Client: How does a nanobody grip a largely helical site where exposed hydrocarbon lies between acidic side chains and backbone polar groups? The target is a carrier domain-containing protein from Eubacteriales, possibly just one domain of it.

Target: MRPGTPDPGISALSAKKEAYLMQLSDDVILNLIASVCGTPRALEDGVDLIESGLMDSLARITLFEGLEDLGVELSPTQLSPDALRSARSILAAVREAL

Starting nanobody: QVQLVETGGGLVQAGGSLRLSCAASGNISSIQIMGWFRQAPGKQRELVAAITRSGSTYYADSVKGRFTISRDNTKGSVYLQMNSLKPEDTAVYYCAARARLGEYTVYNYWGRGTQVTVSS

Here is the predicted structure of the unmutated complex.
Amino acid sequence: MRPGTPDPGISALSAKKEAYLMQLSDDVILNLIASVCGTPRALEDGVDLIESGLMDSLARITLFEGLEDLGVELSPTQLSPDALRSARSILAAVREAL
Amino acid sequence: QVQLVETGGGLVQAGGSLRLSCAASGNISSIQIMGWFRQAPGKQRELVAAITRSGSTYYADSVKGRFTISRDNTKGSVYLQMNSLKPEDTAVYYCAARARLGEYTVYNYWGRGTQVTVSS
């Protein structure tokens, strides 16, 4: 392996992914949350997504798959039950994982 | 709309096996996830296992390694193979399906349930 020779395939792919994830707007993530919950009301302040029933067990699975489709990889420990209580806390957890 | 019918429940001795089946009919192309929930007397309904359209599976910790969920997307059927059954698995088992009917329209459909009783 020659020193200083870039590996443009691997480096370019990593840089593309990082640029894409940094461009992922809050609106895209919030729209995913509303879509998963089946209502834009999920995005309102003061709505507890768990107590309201909007983020039930099946919705949580759909959220994980939707985030993976956007390129966001979260472990189950990174999206705790308390984080699932609001759109804002889900968004914060997603941003912390980027 | 989607209808779900469970079969395969019954009485079995501890250590035995049962296979639950859930037949879905109606707008099955709208279904994104199917799964099994259970409810024992005096307890809240809990997720047992789920399978997505892509084939990803999820299991409650209490059933991992003993239960296997599978799905036939063409028939809209889901199956739960339950091995090494324990008395604490005694519950009514419900088939569930989450369907997307529009951008902001989802429904969870439920079967009527099937009783599973595991005697010691």

Consultant: It has to cover the greasy surface while giving partners to the polar groups it buries. Every structure here is computed, and every effect on binding is a judgment from the modelled interface, not a measurement. Numbering runs sequentially along each chain, with no antibody scheme. Each design is compared with the baseline, the best one so far.

Client: Take V106S in the binder's CDR3. The valine rests against the target's loop residue G38.

Consultant: That is predicted to impair binding, and no reliable bound arrangement emerges. Serine is smaller and more polar, so it probably covers the glycine less well.

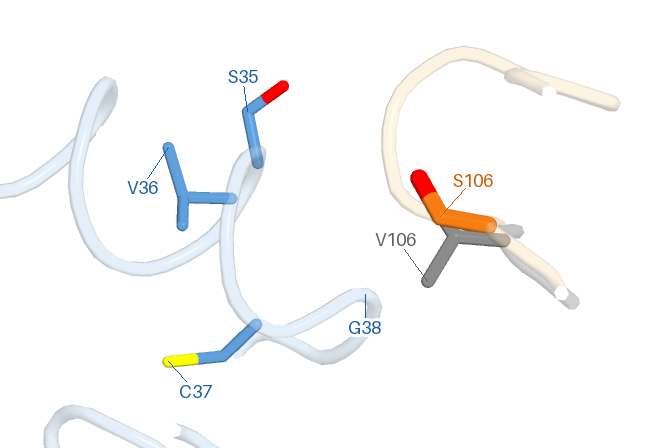
Binder replacement V106S near target S35, V36, C37 and G38, with the old side chain gray, the new one orange and the target's residues blue. Throughout, dashed lines are the polar contacts of just the one model drawn; a bond that most other predictions lack is treated as absent in the text.

Client: What about V106T with S56I? The binder's S56, in CDR2, only grazes target E65.

Consultant: Computed binding goes down, and the placement is uncertain. Threonine keeps valine's shape but adds polarity, while isoleucine puts hydrocarbon near an acid. Either could be responsible.

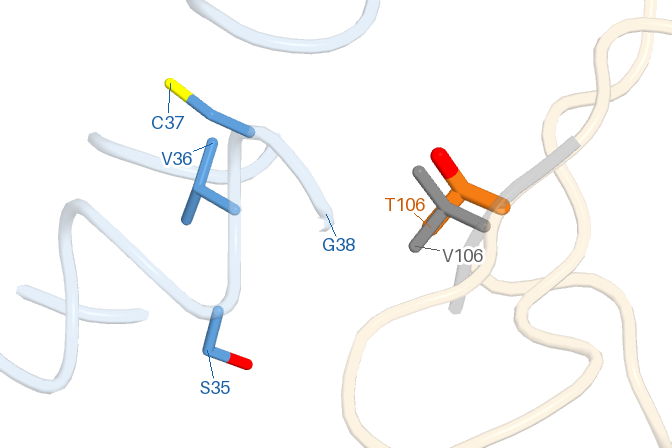
Binder replacement V106T near target S35, V36, C37 and G38.

Client: Consider I33A and T52P. In CDR1, I33 lies against target L58, I61 and T62; in CDR2, T52 touches and hydrogen-bonds to target E65.

Consultant: This design is a poorer predicted binder, without a dependable pose. Alanine likely leaves the hydrophobic patch underfilled, and proline removes a hydroxyl while constraining the backbone. Their effects can't be separated.

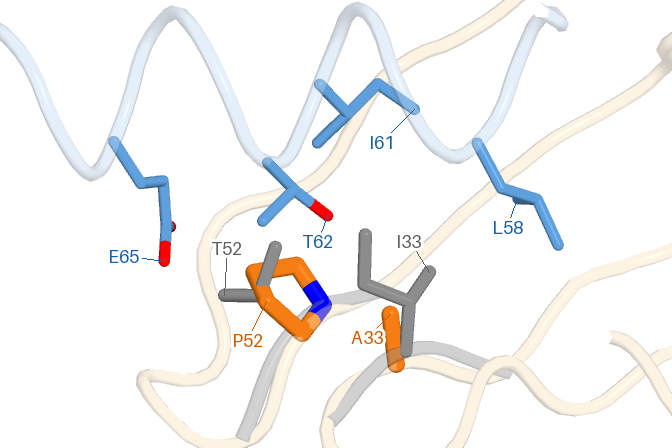
Binder replacements I33A and T52P, overlaid on the earlier pose, with target L58, I61, T62 and E65.

Client: And R98N with Y104V, both in CDR3? R98 forms a salt bridge with target D56, bonds to the V36 backbone and touches L58 and A59. Y104 covers target A34, S35 and P40.

Consultant: The pair is predicted to impair binding, and the docking is unresolved. Losing arginine's charge and reach, or tyrosine's broad ring, could each explain it.

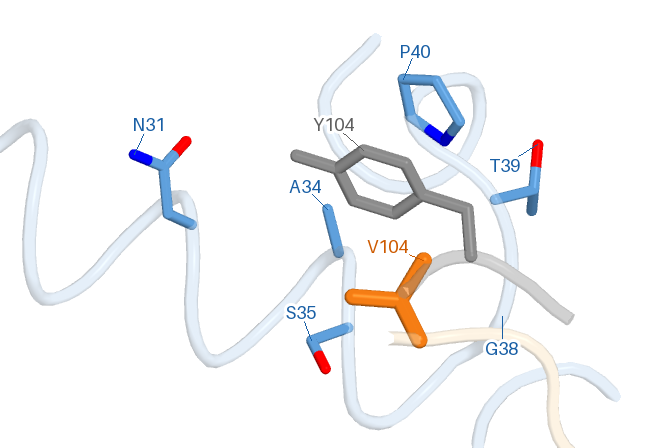
Binder replacement Y104V, overlaid on the earlier pose, with target N31, A34, S35, G38, T39 and P40.

Client: How does S54N fare alone? This CDR2 serine hydrogen-bonds to target E65.

Consultant: Computed binding goes down, with no trustworthy pose. Asparagine can also donate a hydrogen bond, so its extra bulk or different geometry may be the problem.

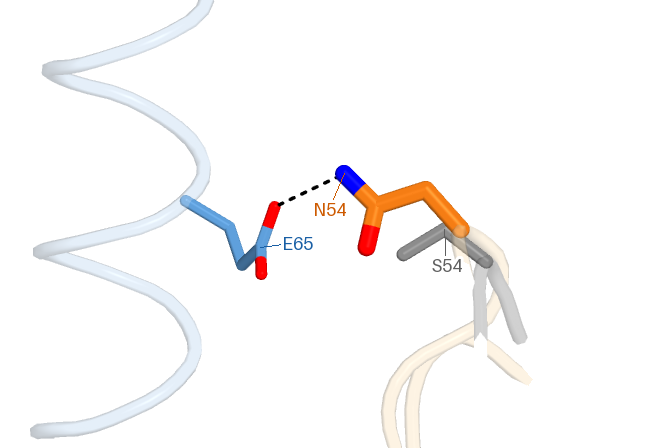
Binder replacement S54N near target E65.

Client: Suppose CDR3 takes R100Q and N108K. R100 lies against target S35, bonding to its side chain and backbone, and N108 hydrogen-bonds to target D56.

Consultant: The result is a poorer predicted binder whose position is unclear. Glutamine may not reproduce arginine's bonds, and lysine may fit badly despite the acid nearby.

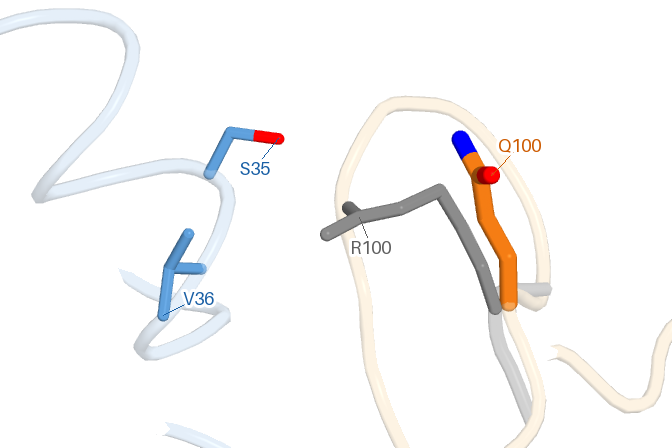
Binder replacement R100Q, overlaid on the earlier pose, with target S35 and V36.

Client: What of V106W with Y107E? V106 has its contact with target G38, while its CDR3 neighbor Y107 makes no lasting contact.

Consultant: Computed binding goes up sharply, and this becomes the baseline. W106 bonds to the target's S35 backbone and rests on T62; E107 has no steady partner. Binder Y58 gains contact with target P76, and R98 bonds to T62. However, the R98 salt bridge, the S54 bond to E65 and the R100 bond to the S35 backbone disappear. The indole's contacts may help, but glutamate could equally act indirectly through loop shape or charge.

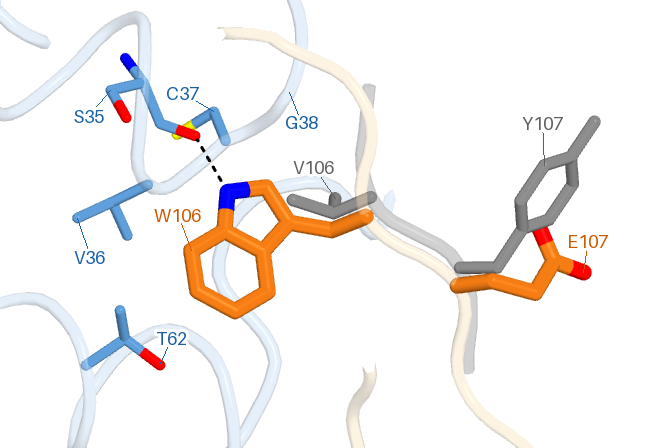
Binder replacements V106W and Y107E, with target S35, V36, C37, G38 and T62.

Client: Now T105S and N108D in CDR3. T105 has no stable contact, and N108 bonds to target D56.

Consultant: Computed binding is essentially unchanged, so the baseline stays. S105 remains unengaged, while D108 touches target L58 and sits near the like charge of D56. R98 gains a bond to the L58 backbone, but binder I33 loses L58 and binder Y58 loses P76. These shifts may cancel.

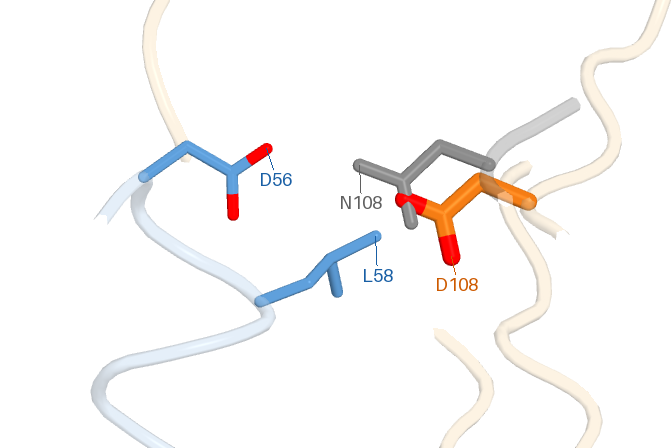
Binder replacement N108D near target D56 and L58.

Client: How about S56Y with W106Y? Binder S56 brushes target E65, and W106 engages the S35 backbone and T62.

Consultant: That is a much poorer predicted binder. Y56 reaches target I61, and Y106 lies against S35, V36 and T62 without the backbone bond. Binder Y58 also loses a hydrogen bond it makes to E65 in the baseline. The added packing apparently fails to repay the lost bonds, though neither replacement can be blamed alone.

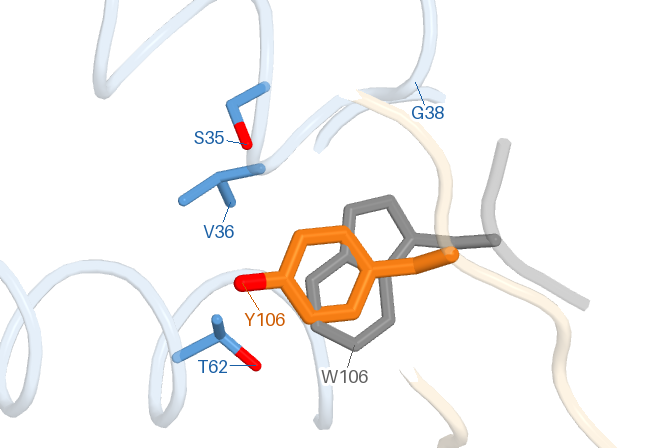
Binder replacement W106Y near target S35, V36, G38 and T62.

Client: What does A50T do? This CDR2 alanine only skims target I61.

Consultant: It is predicted to impair binding severely, leaving no convincing pose. A light contact need not mean spare room, and a branched side chain probably crowds this spot.

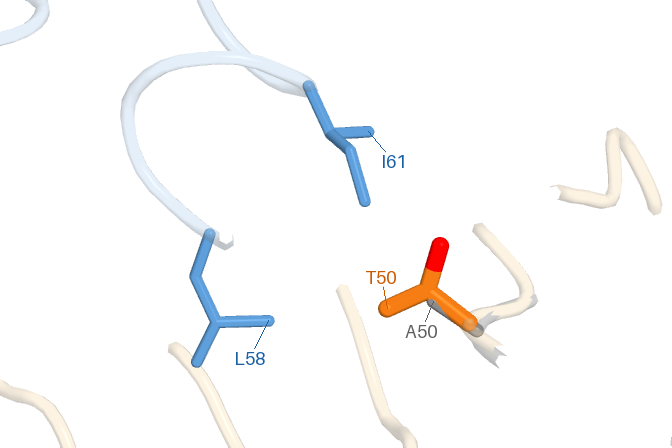
Binder replacement A50T, overlaid on the earlier pose, with target L58 and I61.

Client: Take I33Y with E103N. I33 currently touches target L58 and I61, and E103 in CDR3 bonds through its own backbone to target S35.

Consultant: Computed binding goes down steeply, and the complex is poorly defined. Asparagine retains the backbone groups, so I suspect tyrosine is too bulky for the patch, although losing the glutamate may matter too.

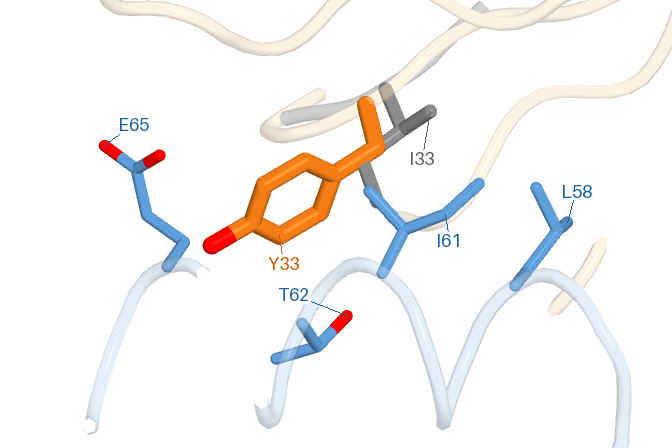
Binder replacement I33Y near target L58, I61, T62 and E65.

Client: And Y58W with N108K? Binder Y58, in CDR2, contacts target I61 and P76 and bonds to E65. N108 bonds to target D56.

Consultant: Together they make a far poorer predicted binder, with no settled pose. Tryptophan is larger and lacks the hydroxyl. Lysine at 108 appears in two unfavorable designs, but never alone, so its share is uncertain.

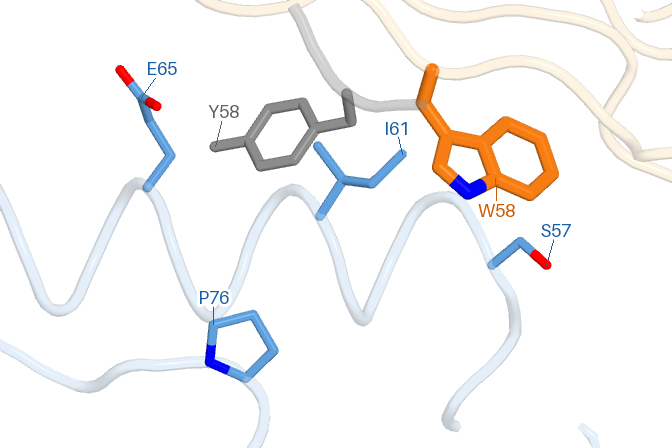
Binder replacement Y58W near target S57, I61, E65 and P76.

Client: What about T52I alone? In this baseline, T52 touches target E65 without a hydrogen bond.

Consultant: It is predicted to impair binding greatly. I52 still touches E65, so the contacts don't explain the drop. Possibly the carboxylate tolerates a small hydroxyl-bearing neighbor better than a larger greasy one.

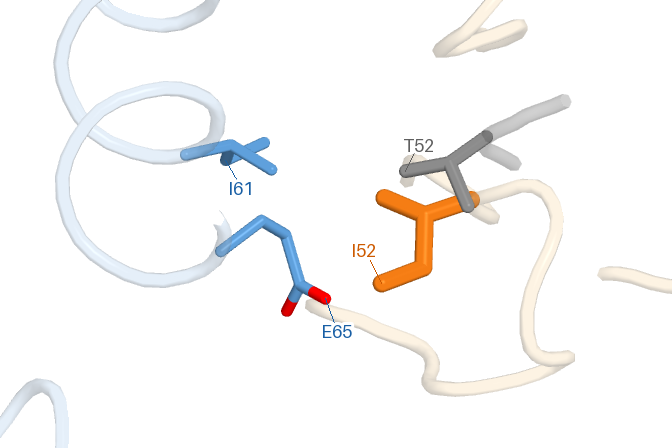
Binder replacement T52I near target I61 and E65.

Client: Consider A50V with A96S. A50 skims target I61, and A96 in CDR3 lightly meets target L58.

Consultant: Computed binding goes down a long way. V50 presses on I61, S96 still just brushes L58, and T52 gains a bond to E65. But binder I33 loses L58, framework L47 loses target S57, and binder Y58 loses its E65 bond. As with threonine, bulk at 50 may displace the target, though A96S could contribute.

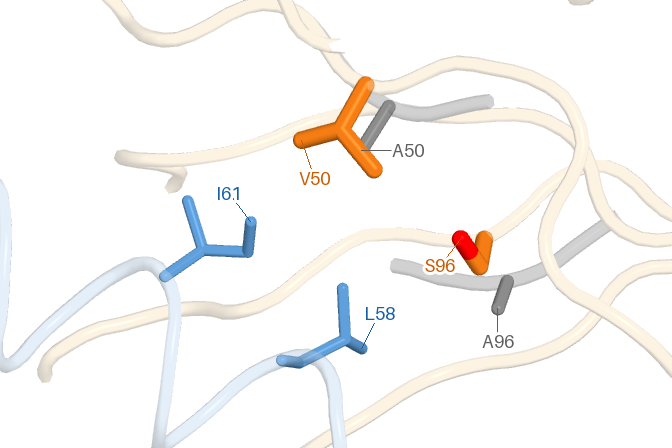
Binder replacements A50V and A96S near target L58 and I61.

Client: What happens with Q32E and W106V? Q32 in CDR1 has no persistent contact, and W106 engages the target's S35 backbone and T62.

Consultant: This is a better predicted binder and the new baseline. E32 has no steady partner, and V106 only grazes target S35 through G38. T52 and S54 bond to E65, and R98 regains its D56 salt bridge while losing its T62 bond. Binder Y58 gives up its E65 bond and P76 contact. The restored polar contacts may explain the gain, but the two replacements aren't separable. Tryptophan is evidently dispensable, which suggests that the retained E107 matters.

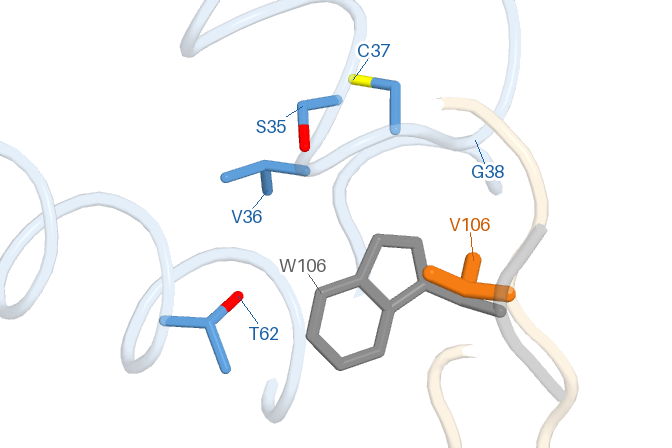
Binder replacement W106V near target S35, V36, C37, G38 and T62.

Client: And N108D by itself on this baseline, where N108 bonds to target D56?

Consultant: It is predicted to improve binding and is carried forward. D108 sits near the like charge of D56, which hardly explains a gain. Elsewhere, binder L47 reaches target L58, binder S56 bonds to E65 and Y104 touches T39. Framework F37 loses target S57, and R98 loses its V36 bond and A59 contact. A favorable resettling may be the cause, and it seems to depend on context, since N108D with T105S was neutral on the earlier baseline.

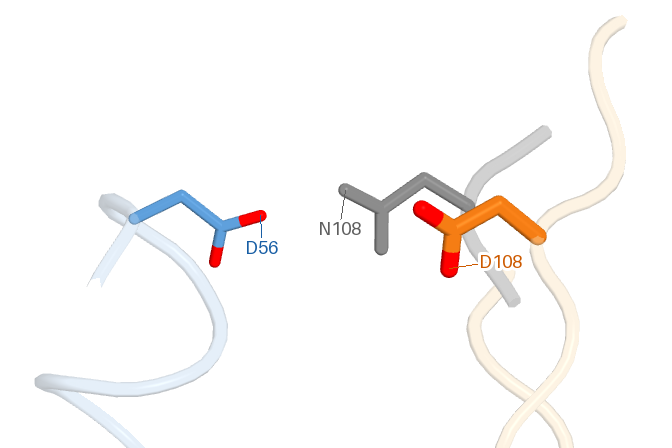
Binder replacement N108D near target D56.

Client: What about S54G with S56N? Both binder serines now hydrogen-bond to target E65.

Consultant: Computed binding holds about level, and the baseline stays. N56 keeps a bond to E65, while G54 only brushes it. The remaining donors probably suffice, so position 54 may need smallness more than a hydroxyl.

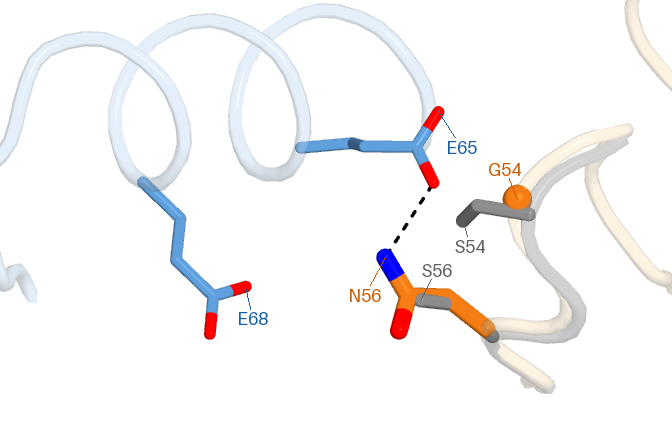
Binder replacements S54G and S56N near target E65 and E68.

Client: Which design comes out best overall?

Consultant: The one carrying Q32E, Y107E and N108D, with valine back at 106. It is a far better predicted binder than the start, and its modelled interface is confident.

Final nanobody: QVQLVETGGGLVQAGGSLRLSCAASGNISSIEIMGWFRQAPGKQRELVAAITRSGSTYYADSVKGRFTISRDNTKGSVYLQMNSLKPEDTAVYYCAARARLGEYTVEDYWGRGTQVTVSS

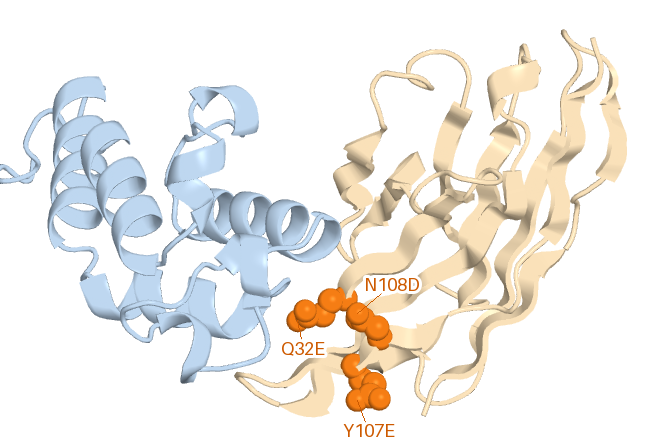
The whole final complex, with the target pale blue, the binder pale orange and the side chains that differ from the start as orange spheres.

Client: So what does this target want from a binder?

Consultant: The predictions favor hydrophobic cover for target S57, L58, I61 and T62, supplied by binder I33, F37, L47 and Y58, with alanine kept at 50. Target E65 suits compact hydrogen-bond donors at binder 52, 54 and 56, though not all seem essential. Binder R98 supplies a long cation for target D56, R100 and the E103 backbone bond to S35, and the Y104 ring spans N31, A34, S35, T39 and P40. Several of these preferences rest on paired replacements.

At binder 106, the favored designs have valine or tryptophan. The best also carries acids at 32, 107 and 108, although direct contacts don't explain their value. The predictions argue against added bulk at 50, isoleucine at 52, asparagine at 54 and serine at 106. Less conclusively, they also disfavor alanine or tyrosine at 33, large hydrophobic residues at 56, and lysine at 108.